Designing a minibinder against a Pectobacterium acetyltransferase

Target acetyltransferase sequence: MIRQNSATAEDIACHLRACDDAFVRALEQRVEIAAYADKIARLAHCIEGWKNERLVGLVASYFNAQTKIAFITNVSVLTEAQGVGSGGILLEQCITKMQTLGAIEIRLEVEESNQVARGFYLKHAFIQSEISGNILQMTRHCETRT

Starting 66-residue minibinder: MKLLRKERLKGKYKGKPANVEVFYFSNHYIRVRVDGEEVLIDVPIISKMEFLAIINALDLYLEELQ

In silico complex, binder last:
């Protein structure tokens, strides 16, 4: 079942901690998970995959109404997520939501070395745009209005 | 959590010119004040691009970007 902005900070923290070890270790090097989850619950647009009242997938984003650029801060899916909880489904719903808000570009950051994530985003029409250190920016361009 | 750096910037908040203070703390925490009122209190930030996206979502726009 897909919901929007219904997860609590604790639901999000539990979800993030239940991700695979490589994901959790990379995230913990950057932020404290509890504080990051609280920030998302309070500030982000969330597309949520739910299974048996468990948050099994999360795509979180922010939208800049002046530049019309969206930024995706988090894409995570537990291995038990099937169907509506899959990363591709949640990602495309996030993109559609951002486009409905007026987004002309959707941006995200991924570690350059993370070939699996890069391949996933390429399948969803993100292209490489900039590199800064070990972080690659990827961008999906939305249909522009004329 | 230790204060590492503070910046004073001009911007617009909710459509009005504003004086903005950005406080950078250890462990990637940021606090933002607009005209003396806190709009973000000790929020963890994973990158500069995310930070700008968050404040822009709060209708806060800085005149100078790094």
């Amino acid at each position: 079942m897909i919901r929007q902005n219904s997860a609590t900070a604790e639901d999000i923290a539990c979800h993030l901690r239940a991700c695979d070890d490589a994901f959790v270790r990379a995230l913990e090097q950057r932020v404290e998970i509890a504080a990051y989850a609280d920030k998302i619950a309070r500030l982000a647009h969330c597309i949520e995959g739910w299974k048996n009242e468990r948050l099994v997938g999360l795509v979180a984003s922010y939208f800049n109404a002046q530049t019309k650029i969206a930024f995706i801060t988090n894409v995570s899916v537990l291995t038990e997520a099937q169907g509506v909880g899959s990363g591709g489904i949640l990602l495309e719903q996030c993109i559609t939501k951002m486009q409905t808000l007026g987004a002309i570009e959707i941006r995200l950051e991924v570690e350059e070395s993370n070939q699996v994530a890069r391949g996933f985003y390429l399948k969803h029409a993100f292209i490489q745009s900039e590199i800064s250190g070990n972080i690659l920016q990827m961008t999906r361009h939305c249909e522009t209005r004329t | 959590m230790k204060l590492l750096r503070k910046e004073r910037l001009k911007g617009k908040y909710k459509g009005k010119p504003a004086n903005v203070e950005v406080f950078y703390f250890s462990n990637h925490y940021i606090r933002v004040r607009v005209d003396g009122e806190e709009v973000l209190i000790d929020v963890p930030i994973i990158s500069k691009m995310e930070f700008l996206a968050i404040i822009n979502a709060l209708d806060l726009y800085l005149e100078e970007l790094q």

The target site includes two aromatic residues, Tyr62 and Phe71, along with Lys39, Leu43, the acidic Glu109 and Glu130, and the polar Asn64 and Gln66. The binder lays its helix across the aromatic pair, while its strands and a loop meet the target's stretch from Arg30 to Lys39.

All structures and binding changes here come from computer predictions, not from experiments. Each design alters the running best, initially the starting binder, and substitutions always refer to the binder.

1. In the binder's helix, Met49 rests against target Phe71, Arg107, Glu109 and Gln137, and Ala53 against target Tyr62 and Phe71. Does M49R+A53I make the binder stickier in the model? Result: No, far less sticky. No reliable bound structure emerges, and this design alone cannot show which substitution is responsible.

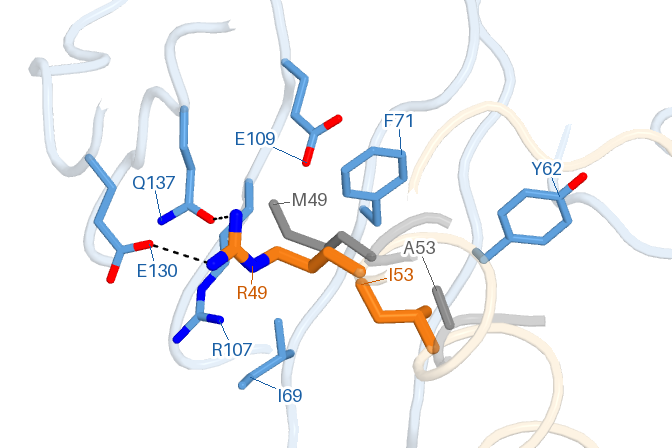
M49R+A53I near target Tyr62, Phe71 and Glu109, with old side chains gray, new ones orange and target residues blue. Each close-up shows one of several predicted models, with close polar atoms joined by dashes; the text follows the consensus of the predictions, so the two can differ.

2. Binder Glu50, in the helix, forms a salt bridge with target Lys39, hydrogen-bonds to Thr73 and touches Tyr62 and Phe71. Does E50Y sacrifice predicted binding strength? Result: Yes, a great deal. The binder cannot be placed with confidence. A bulky, uncharged ring probably forfeits the salt bridge and crowds the site.

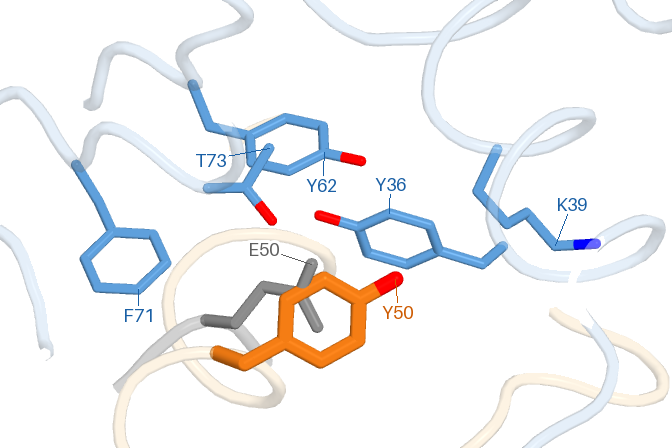
E50Y with target Lys39, Tyr62, Phe71 and Thr73.

3. Binder Ile54, also helical, lies against target Lys39 and Tyr62. Is I54Q neutral for predicted binding? Result: No, it is detrimental. The bound arrangement is uncertain, but a polar amide is plausibly a poor replacement for hydrophobic packing.

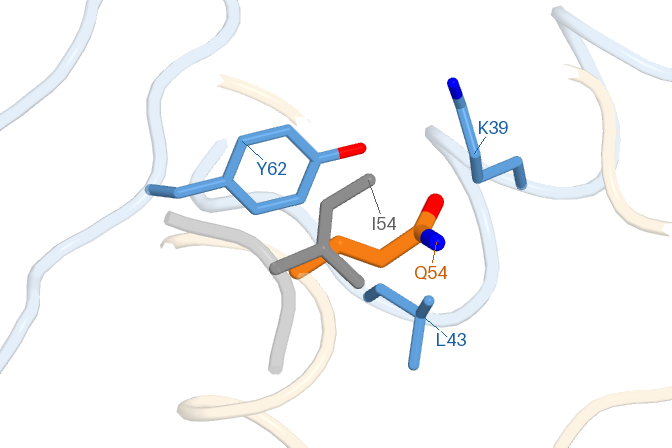
I54Q with target Lys39, Leu43 and Tyr62.

4. Binder Ser47, in the loop before the helix, hydrogen-bonds to target Glu109. Does S47R leave modelled binding better or worse than the running best? Result: Worse. There is no dependable structure to inspect. Arginine could in principle pair with glutamate, but it may be too long for this spot.

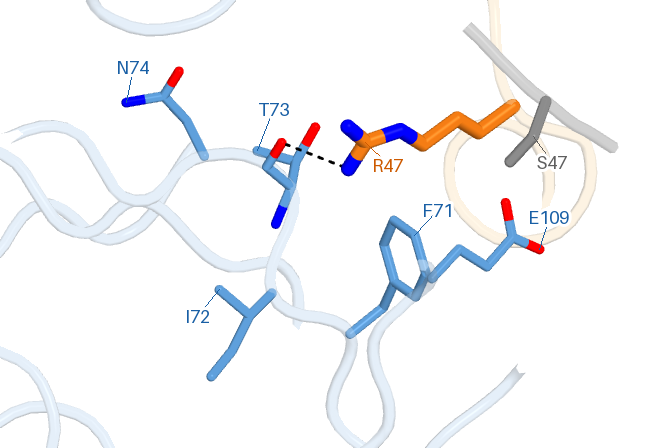
S47R with target Phe71, Thr73 and Glu109.

5. Binder Met49 offers an uncharged side chain to target Phe71, Arg107, Glu109 and Gln137. Is M49R alone expected to make the binder stickier? Result: Yes, stickier, and this becomes the running best. Arg49 still touches target Phe71, forms salt bridges with Glu109 and Glu130, and hydrogen-bonds to Gln137. Binder Tyr61 also gains packing and a hydrogen bond with target Asn64. Charge pairing likely explains the gain, which points to A53I as the problem in design 1.

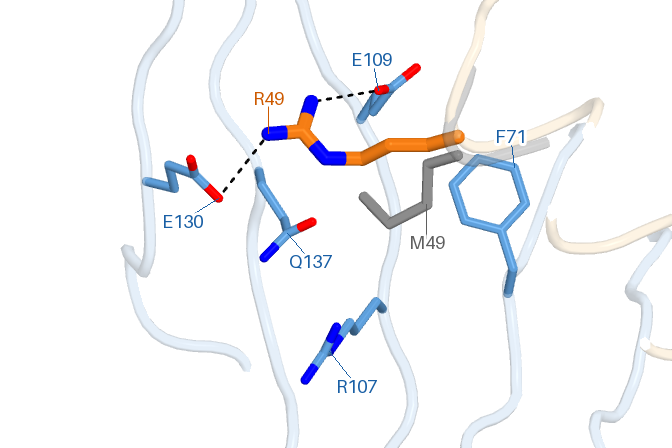
M49R with target Phe71, Glu109, Glu130 and Gln137.

6. Binder Tyr61, on the strand after the helix, hydrogen-bonds to target Asn64 and lies against both it and Gln66. Does Y61F sacrifice computed binding strength? Result: No, strength is about preserved, and the running best keeps tyrosine. Phe61 only grazes target Gln66, so the hydroxyl and its hydrogen bond appear dispensable.

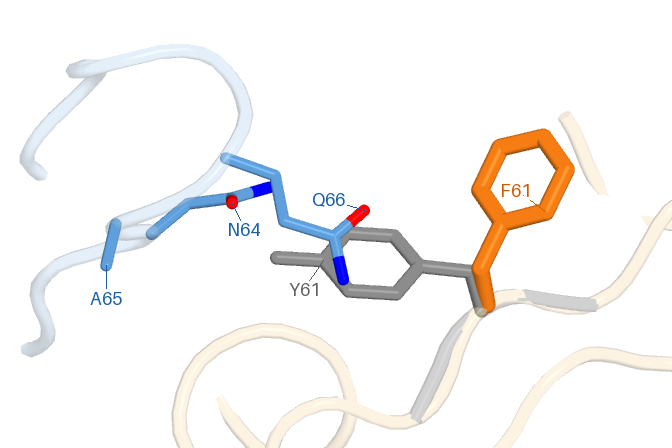
Y61F with target Asn64, Ala65 and Gln66.

7. Binder Ala57, in the helix, just brushes target Tyr62 and Phe63. Is A57S a neutral change as far as predicted binding goes? Result: No, it is beneficial, and it joins the running best. Ser57 settles against target Tyr62. Elsewhere, binder Leu40 gains contact with target Leu43, while binder Ile46 loses target Val31. A closer fit may be the reason, since the serine shows no hydrogen bond to the target.

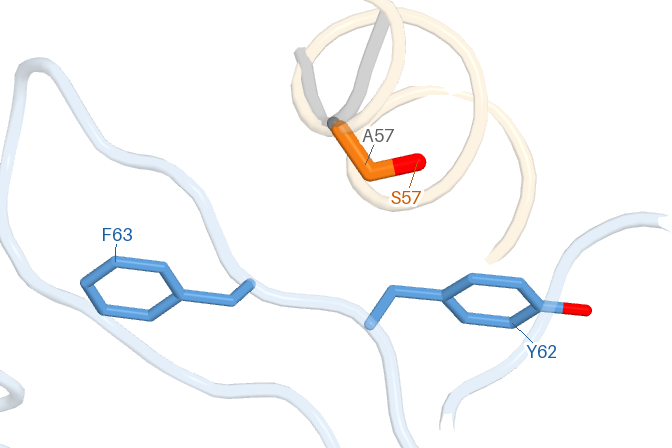
A57S with target Tyr62 and Phe63.

8. Binder Ala53 sets its methyl group against target Tyr62 and Phe71. Is binding with A53R predicted to be better or worse than the running best? Result: Far worse. The model finds no convincing placement. Together with design 1, this suggests that the aromatic pair leaves room only for a small side chain.

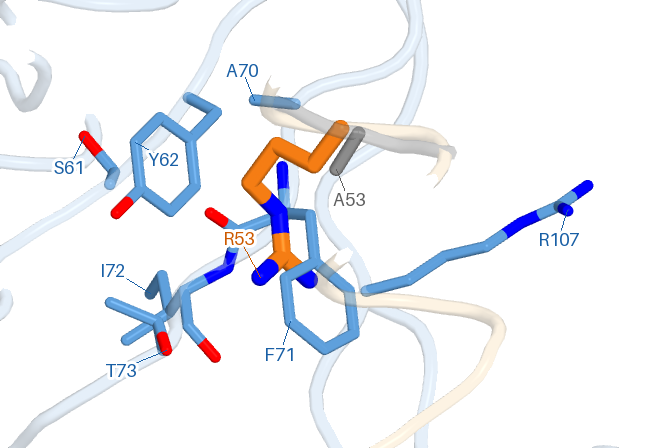
A53R laid onto the earlier design's pose, near target Tyr62 and Phe71.

9. Binder Tyr61 still contacts target Asn64 and Gln66. Does Y61Q make the modelled binder stickier? Result: No, less sticky. Gln61 hardly reaches target Gln66, and binder Ser57 loses its contact with target Tyr62. Phenylalanine gives up similar direct contacts without penalty, so the aromatic ring may matter by supporting the local structure.

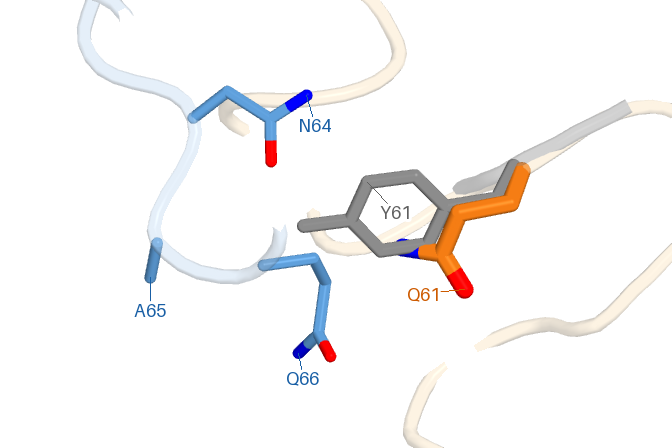
Y61Q with target Asn64, Ala65 and Gln66.

10. Binder Leu40, on a strand, touches target Leu43, while binder Ile45, in a loop, skims target Arg30, Val31 and Lys39. Does L40I+I45H sacrifice predicted strength? Result: Yes, heavily. Ile40 has no lasting target contact, and His45 only brushes target Val31. Hydrogen bonds from binder Ile46 to target Arg30 and binder Tyr61 to target Asn64 vanish, as does binder Arg49's packing with target Phe71. The disturbance seems to spread, though neither substitution can be singled out.

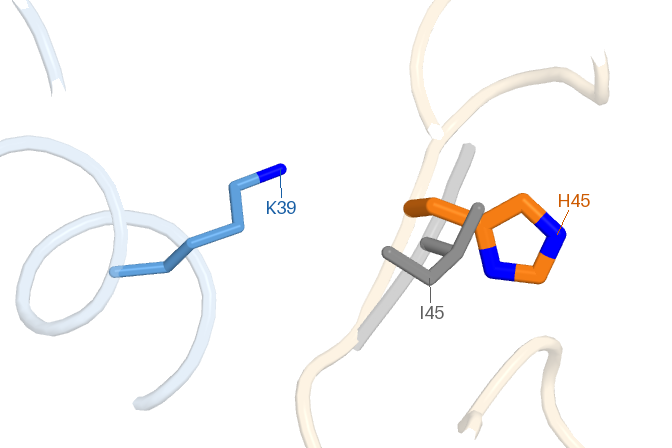
I45H with target Lys39.

11. Binder Tyr61 meets target Asn64 and Gln66, whereas binder Leu62 makes no consistent contact. Is Y61D+L62P neutral for computed binding? Result: No, it is severely detrimental. No trustworthy complex is predicted. Losing the ring, adding a charge or disrupting the strand with proline could each contribute.

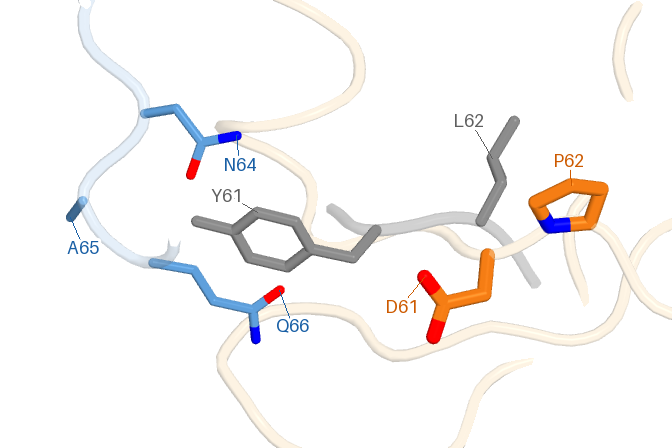
Y61D+L62P laid onto the earlier design's pose, near target Asn64, Ala65 and Gln66.

12. Binder Tyr29, on a strand, leans on target Ala35. Does Y29S leave predicted binding better or worse than the running best? Result: Worse. Ser29 makes no stable target contact, and binder Ser57 loses target Tyr62, although binder Pro44 gains packing with target Lys39. Serine is probably too short to stand in for the ring.

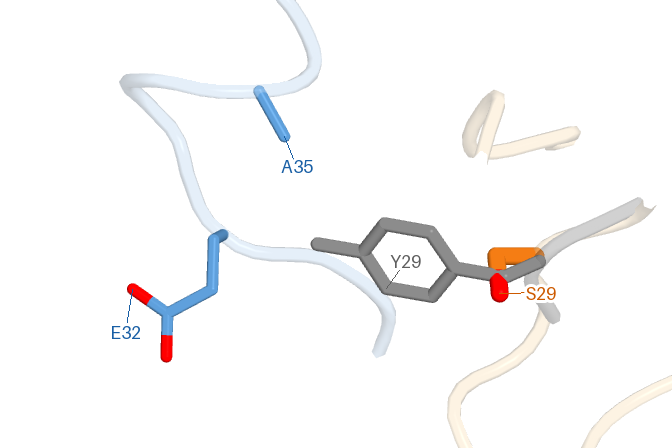
Y29S with target Glu32 and Ala35.

13. Binder Asn27, in a loop, grazes target Arg30 and Val31, and binder Ile54 lies against target Lys39 and Tyr62. Is N27K+I54L expected to make the binder stickier? Result: Yes, stickier, and both enter the running best. Leu54 fits against target Leu43 and Tyr62, while Lys27 only skims target Arg30, Val31 and Glu32. Binder Leu40 loses target Leu43, and binder Glu50 loses its hydrogen bond to target Thr73. Leucine's shape or lysine's charge may help, but neither is tested alone.

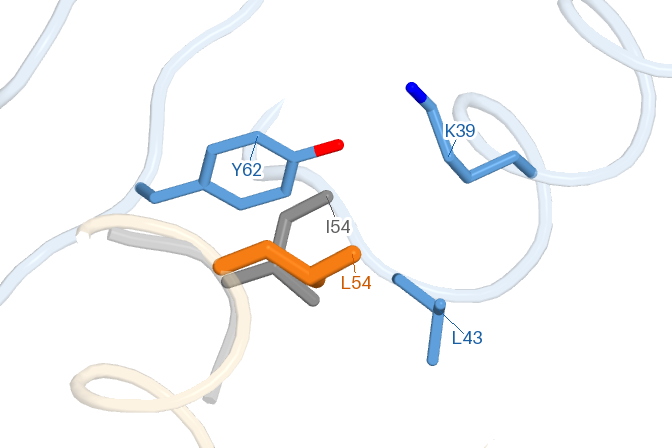
I54L with target Lys39, Leu43 and Tyr62.

14. Binder Ile41, on a strand, has no regular target contact, while binder Tyr61 engages target Asn64 and Gln66. Does I41P+Y61Q sacrifice modelled binding strength? Result: Yes, by a wide margin. Pro41 reaches target Tyr62, but Gln61 disengages, and binder His28, Ile45 and Ile46 lose hydrogen bonds to target Arg30. Y61Q alone costs less in design 9, so proline may add damage, although the backgrounds differ.

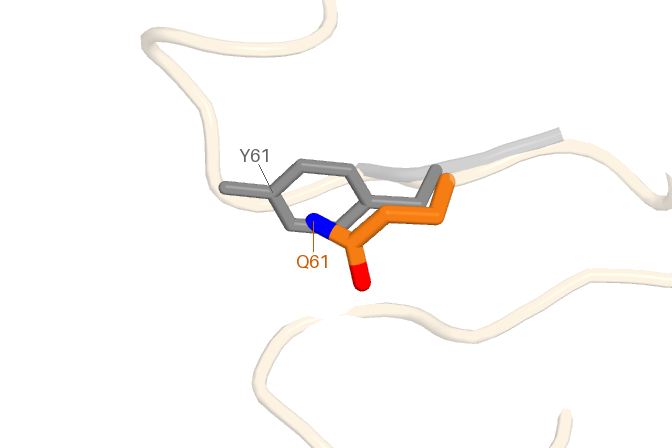
Y61Q with the old binder laid onto the new pose and no target residue close enough to draw.

15. Binder Glu37 sits on a strand without persistent target contact. Is E37K neutral for predicted binding? Result: Yes, about neutral, and it is not carried forward. Lys37 does not engage the target either, which probably explains why reversing the charge matters little.

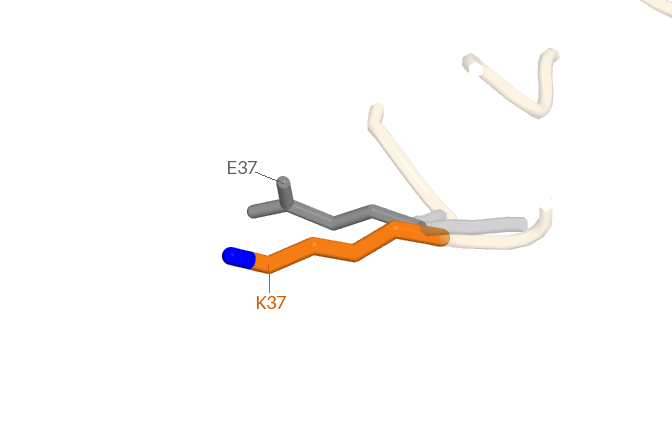
E37K, with no target residue close enough to draw.

16. Binder Tyr61 retains its contacts with target Asn64 and Gln66. Does Y61D alone leave computed binding better or worse than the running best? Result: Far worse. Asp61 keeps no hold on the target, the binder shifts, and its His28 and Ile45 lose hydrogen bonds to target Arg30. A short, charged side chain seems a particularly poor replacement for the ring, even without the proline of design 11.

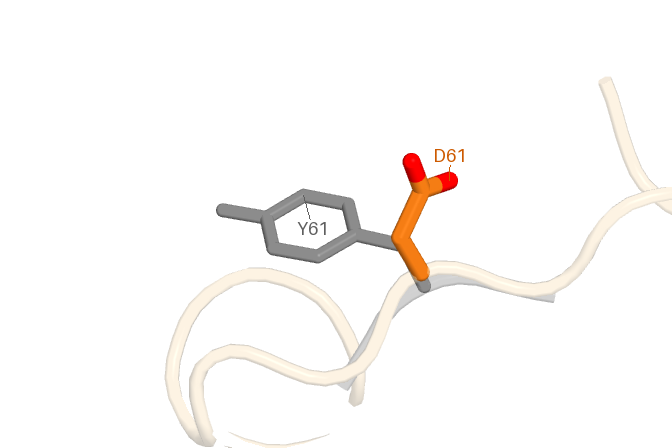
Y61D with the old binder laid onto the new pose and no target residue close enough to draw.

The overall best is design 13, which carries N27K+M49R+I54L+A57S. Its interface is modelled with confidence, and its predicted binding is far better than that of the start.

Its sequence: MKLLRKERLKGKYKGKPANVEVFYFSKHYIRVRVDGEEVLIDVPIISKREFLALINSLDLYLEELQ

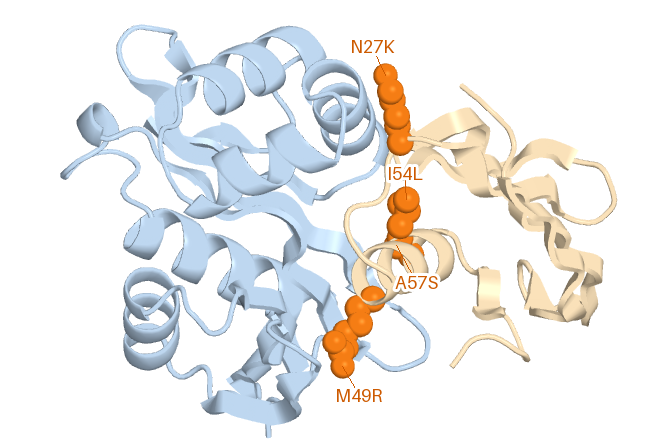
The final complex, with the target pale blue, the binder pale orange and side chains that differ from the start as orange spheres.

What does this target want from a binder? The predictions favor a helix fitted closely over target Tyr62 and Phe71, with a small alanine at binder position 53, serine at 57 and a hydrophobic residue at 54 (leucine, in the company of Lys27, does best). They also favor matched charges: binder Arg49 facing target Glu109 and Glu130, and binder Glu50 facing target Lys39.

Around the helix, they favor serine at binder position 47 and aromatic rings at 29 and 61, with the hydrogen bonds from binder His28 and the backbone of Ile45 and Ile46 to target Arg30 left intact. They argue against bulk at 53, tyrosine at 50, arginine at 47, glutamine at 54, serine at 29, and glutamine or aspartate at 61. Strand prolines and L40I+I45H also call for caution, though that evidence comes only from paired substitutions.